# Refining a minibinder against a Pseudomonas DUF4123 protein

The target is a DUF4123 domain-containing protein from Pseudomonas.

Target sequence: MLLEAAPGSHLHRAWSQGDAGLEHAVWLATDLPSDRLFNSLQRRLRILSPDGREFWLRLADARPLHMAWQAQCQWPQGFWYGITEVWLPTPNGPLPAWSNSAPELDCTAAIQGLNAQITLDWSLLEALAHDKDSTQEIAV

Starting binder sequence: SSTRIVALAEIRLKGKEAKRFSKGPSDIWANALLVEEDGRWKIDGVGVFSSPDDDIDEEKLREEVIKILKEILSSS

Folding the sequences together gives this model.
């Protein structure tokens, strides 16, 4: 069942009031314990372009995700491991941006640690980079 | 237990505040997971992200981020 942030709910009020730390927060529906969810999200902080360059992906910032949603971008299968819904804040209420029908799939391997394991296509990378604070190329 | 919604939030430390935890010139980003429980938001995890700086005192930074978030959440 999809959980909604109806008008008047605690979630909707906190988001609408612009509480610090929640203004651009990304809302996730999950059954994972928080320590497992956090560890999985950390494996997504470093990603690759198709030509092999590494980028930092700031998943905790909804602004570049809005750009990806507006461009109708798709995430690689297994990117949203443990997550069934991704919601983004808007002035008109929460936006159900992406649903994941296969939350059991994980496109990463824990043995690789925090090394970049996920290649994002150019259309997604370009949409995310439209907000120039959202991704940064790692110089190594 | 049940399906829940969590907020993935970012705290950015700039300038003087970042210098308390790192010698590097860069701002510091931390990520926090907030969960709603009994009508209240609770801090469920904090991670550190700082691209070029290998000498961040991560545990001290995590403690400070938790303190900041508790002050914010306790006002609601």
């Amino acid at each position: 069942m999809l959980l909604e942030a109806a008008p008047g709910s605690h979630l909707h009020r906190a988001w609408s009031q612009g509480d610090a730390g929640l203004e651009h927060a990304v809302w996730l529906a999950t059954d994972l314990p928080s320590d497992r969810l956090f560890n999985s999200l950390q494996r997504r902080l470093r990603i690759l372009s198709p030509d092999g360059r590494e980028f930092w992906l700031r998943l905790a910032d909804a602004r570049p995700l809005h750009m990806a949603w507006q461009a109708q971008c798709q995430w690689p299968q297994g990117f949203w491991y443990g997550i069934t819904e991704v919601w983004l804040p808007t002035p008109n209420g929460p936006l159900p941006a992406w649903s994941n029908s296969a939350p059991e799939l994980d496109c990463t391997a824990a043995i690789q640690g925090l090394n970049a394991q996920i290649t994002l296509d150019w259309s997604l990378l370009e949409a995310l980079a439209h907000d120039k604070d959202s991704t940064q190329e790692i110089a190594v | 237990s049940s399906t829940r919604i969590v907020a993935l939030a970012e705290i950015r430390l700039k300038g003087k505040e970042a210098k308390r935890f790192s010698k590097g010139p860069s701002d510091i980003w931390a990520n926090a997971l907030l969960v709603e429980e009994d009508g209240r938001w609770k801090i469920d995890g904090v991670g550190v992200f700082s691209s070029p700086d290998d000498d961040i005192d991560e545990e001290k930074l995590r403690e400070e981020v938790i303190k900041i978030l508790k002050e914010i959440l306790s006002s609601s």

All structures and binding changes here are computed, not measured, and reflect how a structure prediction model scores each variant's interface.

## The first strand and its neighbours

What does L8I/E10R/G39P do to the starting binder?

It is predicted to impair binding, so the starting design remains the reference. On the binder's first strand, I8 keeps the backbone hydrogen bond to target V26 but loses target L59. E10R replaces a salt bridge to target R58 with neighbouring positive charges, a plausible source of the loss. The loop mutation G39P removes only a glancing contact.

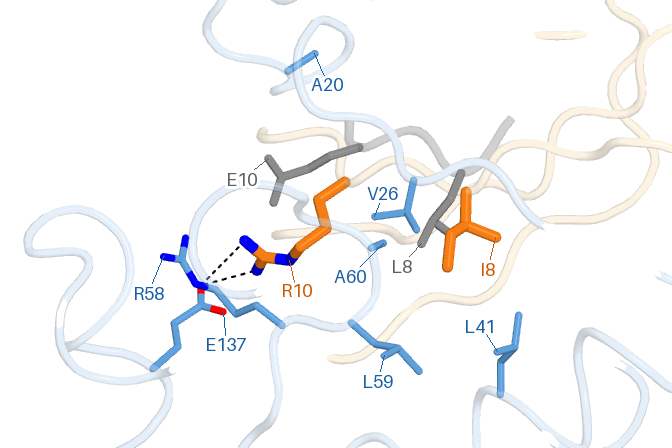
L8I/E10R near target V26, R58 and L59, with old side chains in gray, new ones in orange and target residues in blue. Here and below, any dashes link polar atoms that lie close in one sampled model; a bond that most other predictions lack is treated as absent in the text.

How does A9V/V48L fare?

This candidate is predicted to be beneficial and becomes the reference. On the binder's third strand, V48 only grazes target Q42, whereas the longer leucine rests against the target helix at F38, L41, Q42 and L45. Covering this largely hydrophobic surface may explain the gain, though V9, with its light contacts, could contribute.

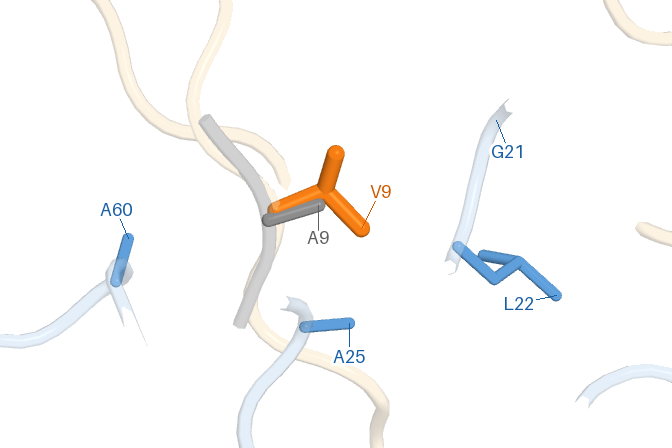
A9V beside target G21, L22, A25 and A60.

What follows from V9Y/D38R?

The pair is inferior by the score and is dropped. Binder Y9 presses against target G21 and L22, which valine only brushes, while loop position 38 makes no lasting contact either way. The binder shifts and loses packing on target H10 and A14, perhaps to accommodate the ring.

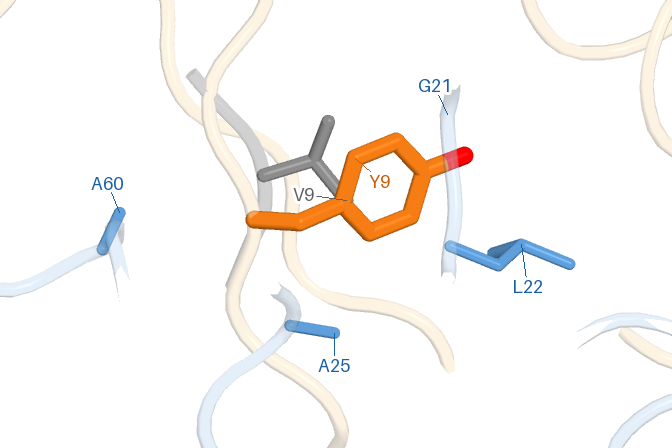
V9Y next to target G21 and L22.

## The second and third strands

What is the effect of D44S/F49Y/S51I?

These third-strand mutations are predicted to improve binding, and all enter the reference. Binder F49 has no stable contact in the previous reference, but in a shifted pose Y49 lies against target L45 and R58 and hydrogen-bonds to the backbone of target A60. Its added hydroxyl may help anchor the ring, though no mutation is isolated. Binder S44 keeps the hydrogen bond to target S34, and I51 stays peripheral.

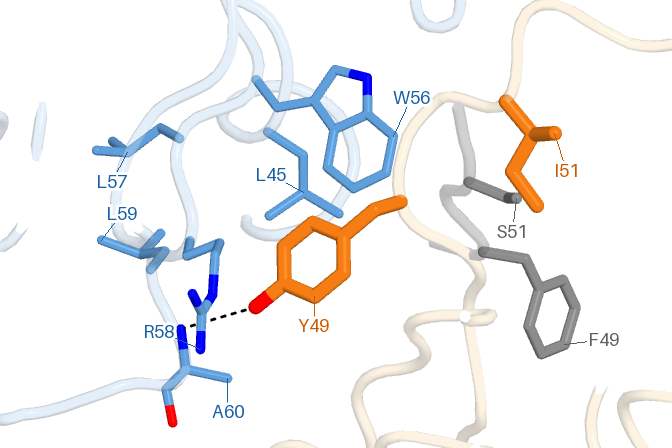
F49Y/S51I with target L45, W56, R58 and A60.

Does S2P/W29Y change anything?

It is predicted to be neutral, and the reference stands. Binder position 2, in the opening loop, skims target T30 and D31 either way. On the second strand, Y29 lies against target R58 as tryptophan does, suggesting that either aromatic ring suits the arginine.

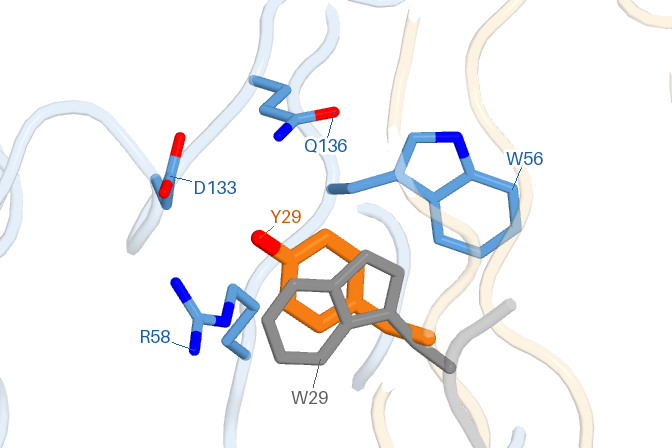
W29Y near target W56 and R58.

Where does W41R/V46R/S50G leave the design?

It is predicted to be deleterious and is set aside. Binder position 41 trades packing on target W27 for H10, G50 largely lets go of target W56, and R46 brings a charge against hydrophobic target F38. Hydrogen bonds from binder N31 and S44 also vanish, so several causes are possible.

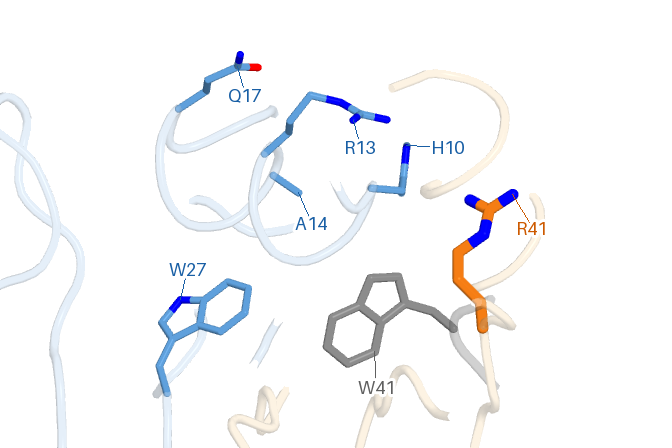
W41R among target H10, A14 and W27.

What about S2P/N31D?

This candidate is inferior by the score and is not kept. On the binder's second strand, N31 hydrogen-bonds to target Q42, and aspartate, whose charged side chain cannot donate a hydrogen bond, loses that link. Since P2 again leaves its light contacts unchanged, the missing bond is the likelier cause in this pose.

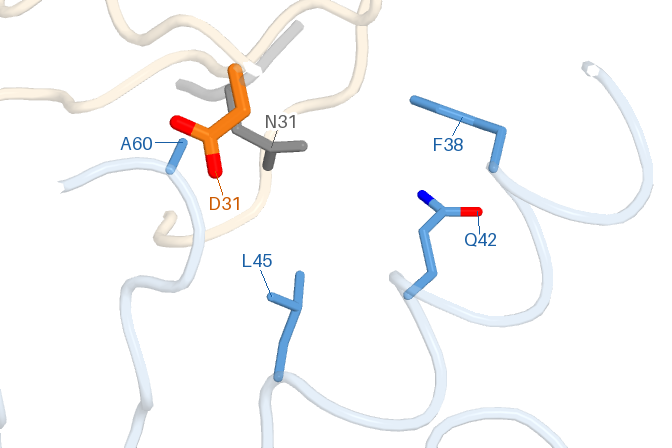
N31D with target Q42 and A60.

How does W29D/V46I compare?

It is level with the reference by the score and is not adopted. Binder D29 replaces aromatic packing against target R58 with a salt bridge, possibly an even exchange between ways of engaging arginine. Binder I46, like valine, only brushes target F38.

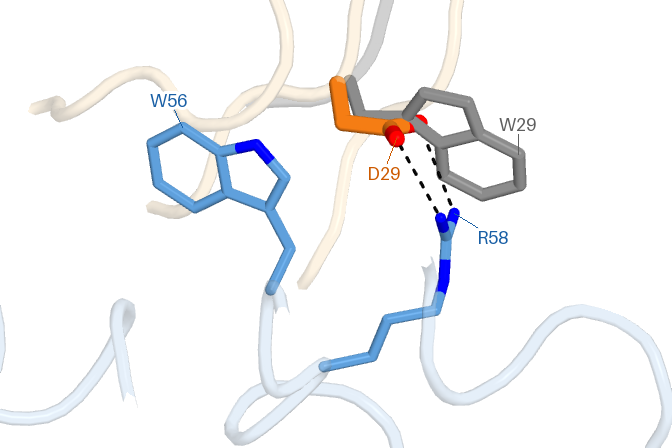
W29D beside target W56 and R58.

What comes of V35Y/S50T?

Predicted binding is essentially unchanged, and the reference stays. The larger Y35, on the binder's second strand, reaches target S34, while T50 on the third eases away from target W56. These changes may cancel, or both may matter little.

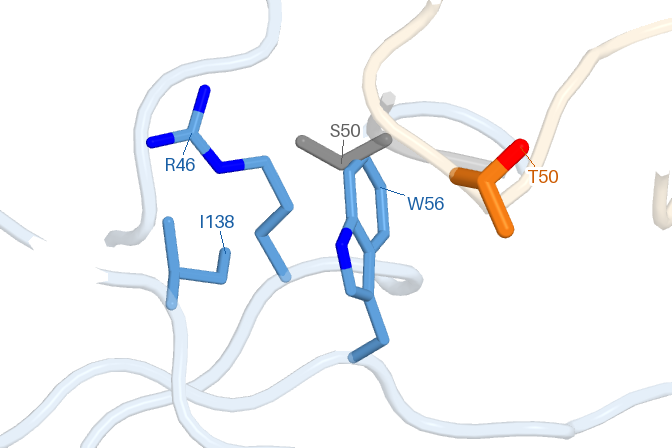
S50T near target R46, W56 and I138.

## The paired strands and nearby side chains

How does the binder respond to R4M/A7P/S76E?

The combination is predicted to be neutral and is left behind. Binder M4 loses arginine's hydrogen bond to target L32 but retains backbone pairing with target T30. Binder P7 still meets target W27 and adds L22, while terminal E76 approaches the like charge of target D19. The surviving strand pairing may explain the tolerance.

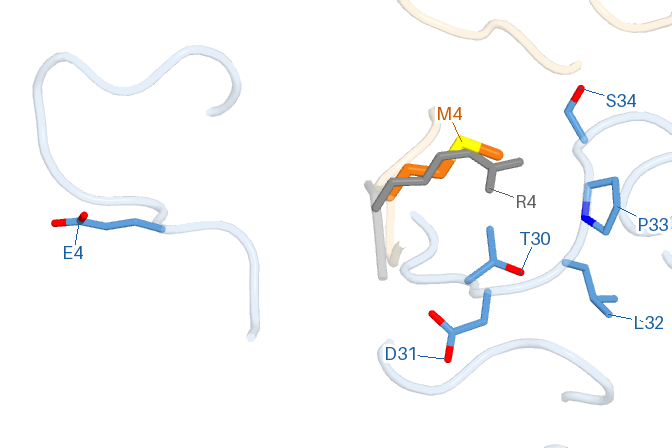
R4M alongside target T30, L32 and S34.

What happens with I5L/L33F/S50D?

It is predicted to impair binding severely and is discarded. Binder L5 adds contact with target L3, and second-strand F33 adds target L41, but D50 loosens from target W56. Hydrogen bonds from binder N31 and S44 disappear too. A bulky ring against the target helix or a poorly placed charge could outweigh the extra packing.

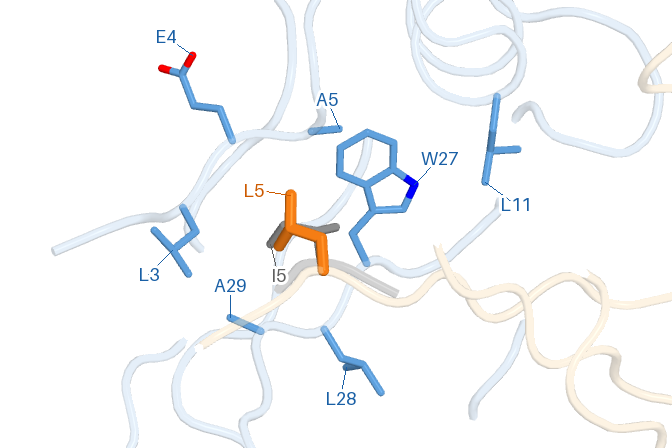
I5L among target L3, W27 and A29.

And with A7W/E10Y/L33N?

This set is predicted to be deleterious, so the reference holds. Binder W7 spreads beyond target W27 onto L11, H12 and W15, and binder Y10 swaps the salt bridge with target R58 for a hydrogen bond to R63. Polar N33 gives up leucine's packing on target S34, L37 and F38. Losing that packing or the salt bridge may be responsible.

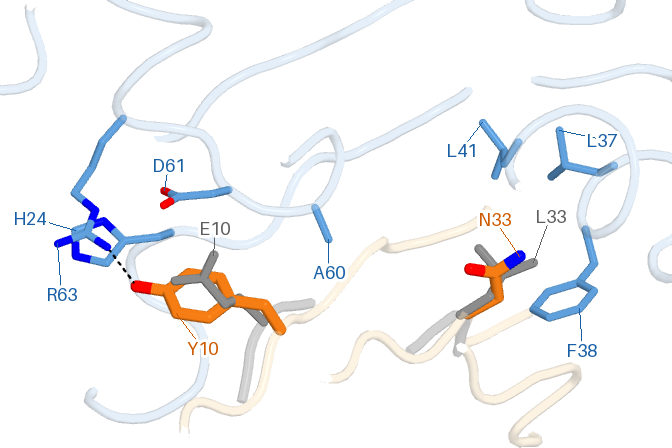
E10Y/L33N with target L37, F38, D61 and R63.

What does I5V/L8E/L34F bring?

It is far inferior by the score and goes no further. Binder E8 keeps its backbone bond to target V26 but puts a carboxylate against nonpolar target L41 and A60, where shedding water is probably costly. Binder V5 also leaves target W27 and A29 for W87, while binder F34 picks up target L11.

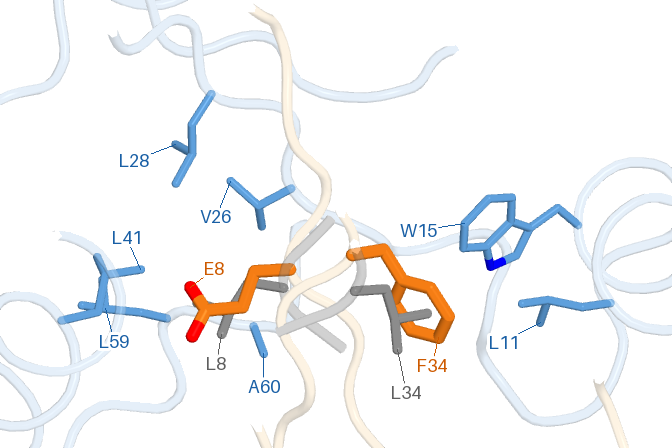
L8E/L34F near target L11, V26, L41 and A60.

How does T3E/V9M/L33F turn out?

It is predicted to be strongly deleterious and is rejected. In the binder's opening loop, E3 gains a hydrogen bond to target T84, but M9 loses target A25 and F33 loses target S34 and L37. Both candidates carrying L33F fall steeply, which suggests a poor fit for the ring, although neither tests it alone.

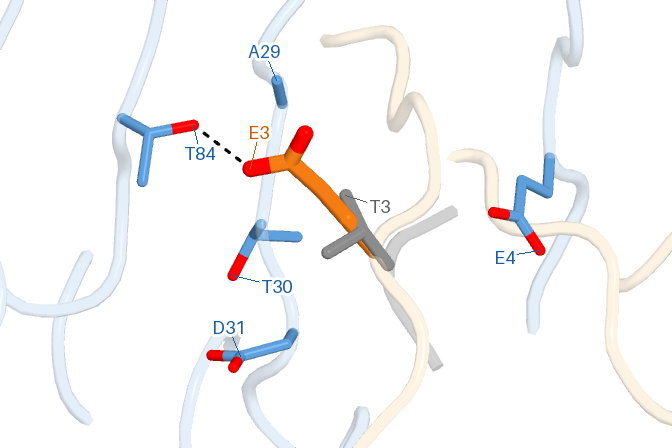
T3E beside target A29, T30 and T84.

What is the result of T3I/W29Y/G45I?

It is predicted to improve binding greatly and becomes the reference. Locally, little explains this: binder I3 adds target D31 to its contact with A29, Y29 stays on target R58, and third-strand I45 hardly reaches target F38.

The pose shifts, however. Binder E10 gains a backbone hydrogen bond with target A60, and binder V46 now nestles against the target helix. This reseating may be the benefit, but it cannot be assigned to one mutation.

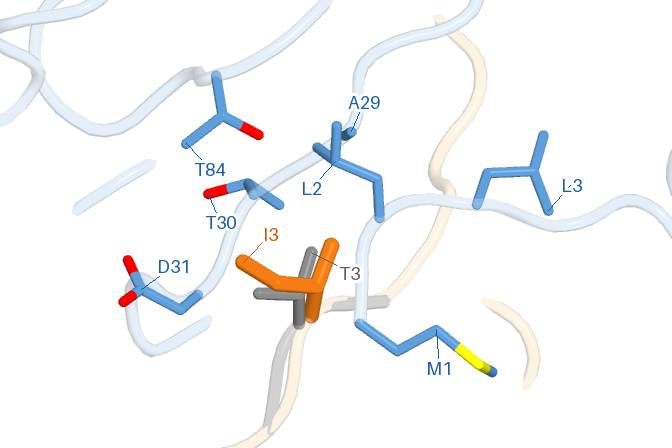
T3I near target L3, A29 and D31.

## The face against the target helix

Does V46L/P52K/S76N alter the prediction?

It is predicted to be neutral and is not retained. Binder V46 contacts target F38, L41, Q42 and L45; leucine keeps the packing on F38 and L41 and the backbone hydrogen bond to Q42. In the binder's loops, K52 grazes target V140 and N76 meets target D19, with no evident net benefit.

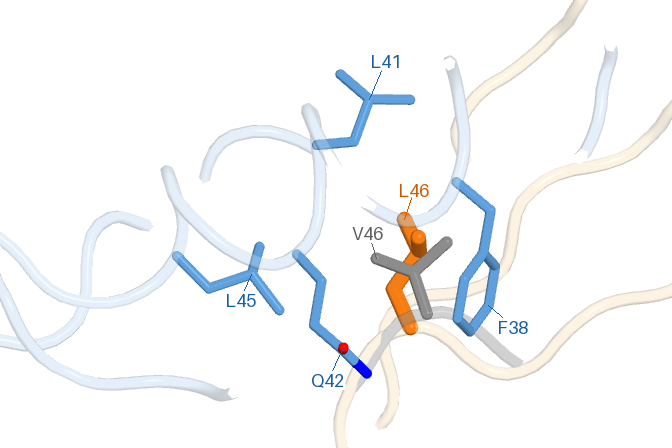
V46L against target F38, L41, Q42 and L45.

What if the mutations are V46L/G47A/P52K?

The candidate roughly ties with the reference, which stays in place. Binder L46 again covers less of the helix, the added methyl of A47 reaches target L114, and K52 finds no consistent partner. Modest nonpolar enlargements seem tolerated on this stretch of the third strand.

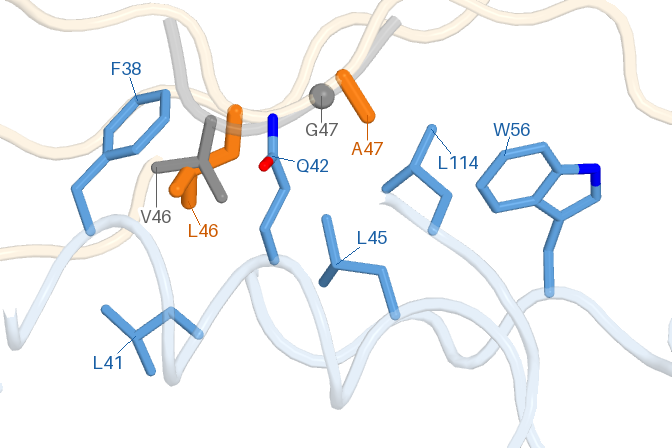
V46L/G47A with target F38, L41, L45 and L114.

How does N31D/V46L/S76N perform?

It too is predicted to be neutral and is not taken up. Binder L46 behaves as before, and N76 skims target Q17. Binder D31 rests on target A60 just as N31 now does. Asparagine has no bond to target Q42 to lose in this pose, which may explain why N31D is tolerated here but accompanies a loss earlier.

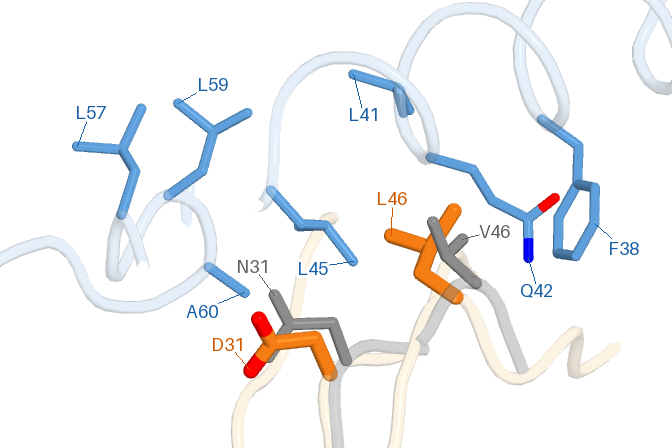
V46L/N31D near target F38, L41, Q42 and A60.

## The whole interface

The best design carries T3I/A9V/W29Y/D44S/G45I/V48L/F49Y/S51I. It is far superior to the start by the score, and its interface is predicted with confidence.

Final binder sequence: SSIRIVALVEIRLKGKEAKRFSKGPSDIYANALLVEEDGRWKISIVGLYSIPDDDIDEEKLREEVIKILKEILSSS

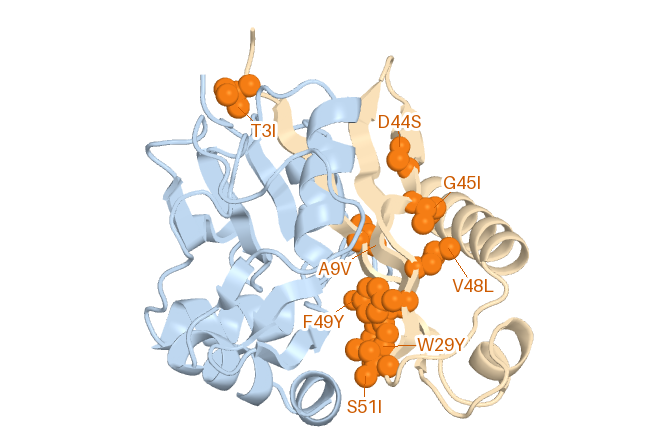
The final complex, with the target in pale blue, the binder in pale orange and side chains that differ from the start as orange spheres.

What does this target want from a binder?

The predictions favor a strand whose positions 4, 6 and 8 pair through the backbone with target T30, L28 and V26. Beside it, aliphatic binder residues L8, L33 and V46 cover the target helix from L37 to L45, and leucine at 48 belongs to a beneficial pair. Target R58 suits an acidic residue at binder position 10 and an aromatic or acidic one at 29. Binder Y49 and I51 supply packing for target W56, and binder D53 forms a salt bridge with target R46.

The predictions disfavor a charge at binder position 8, arginine or tyrosine at 10, large residues at 9, phenylalanine or asparagine at 33, and arginines at 41 and 46. Each warning is inferred from combined mutations, and as N31D suggests, what a position tolerates can change when the binder shifts.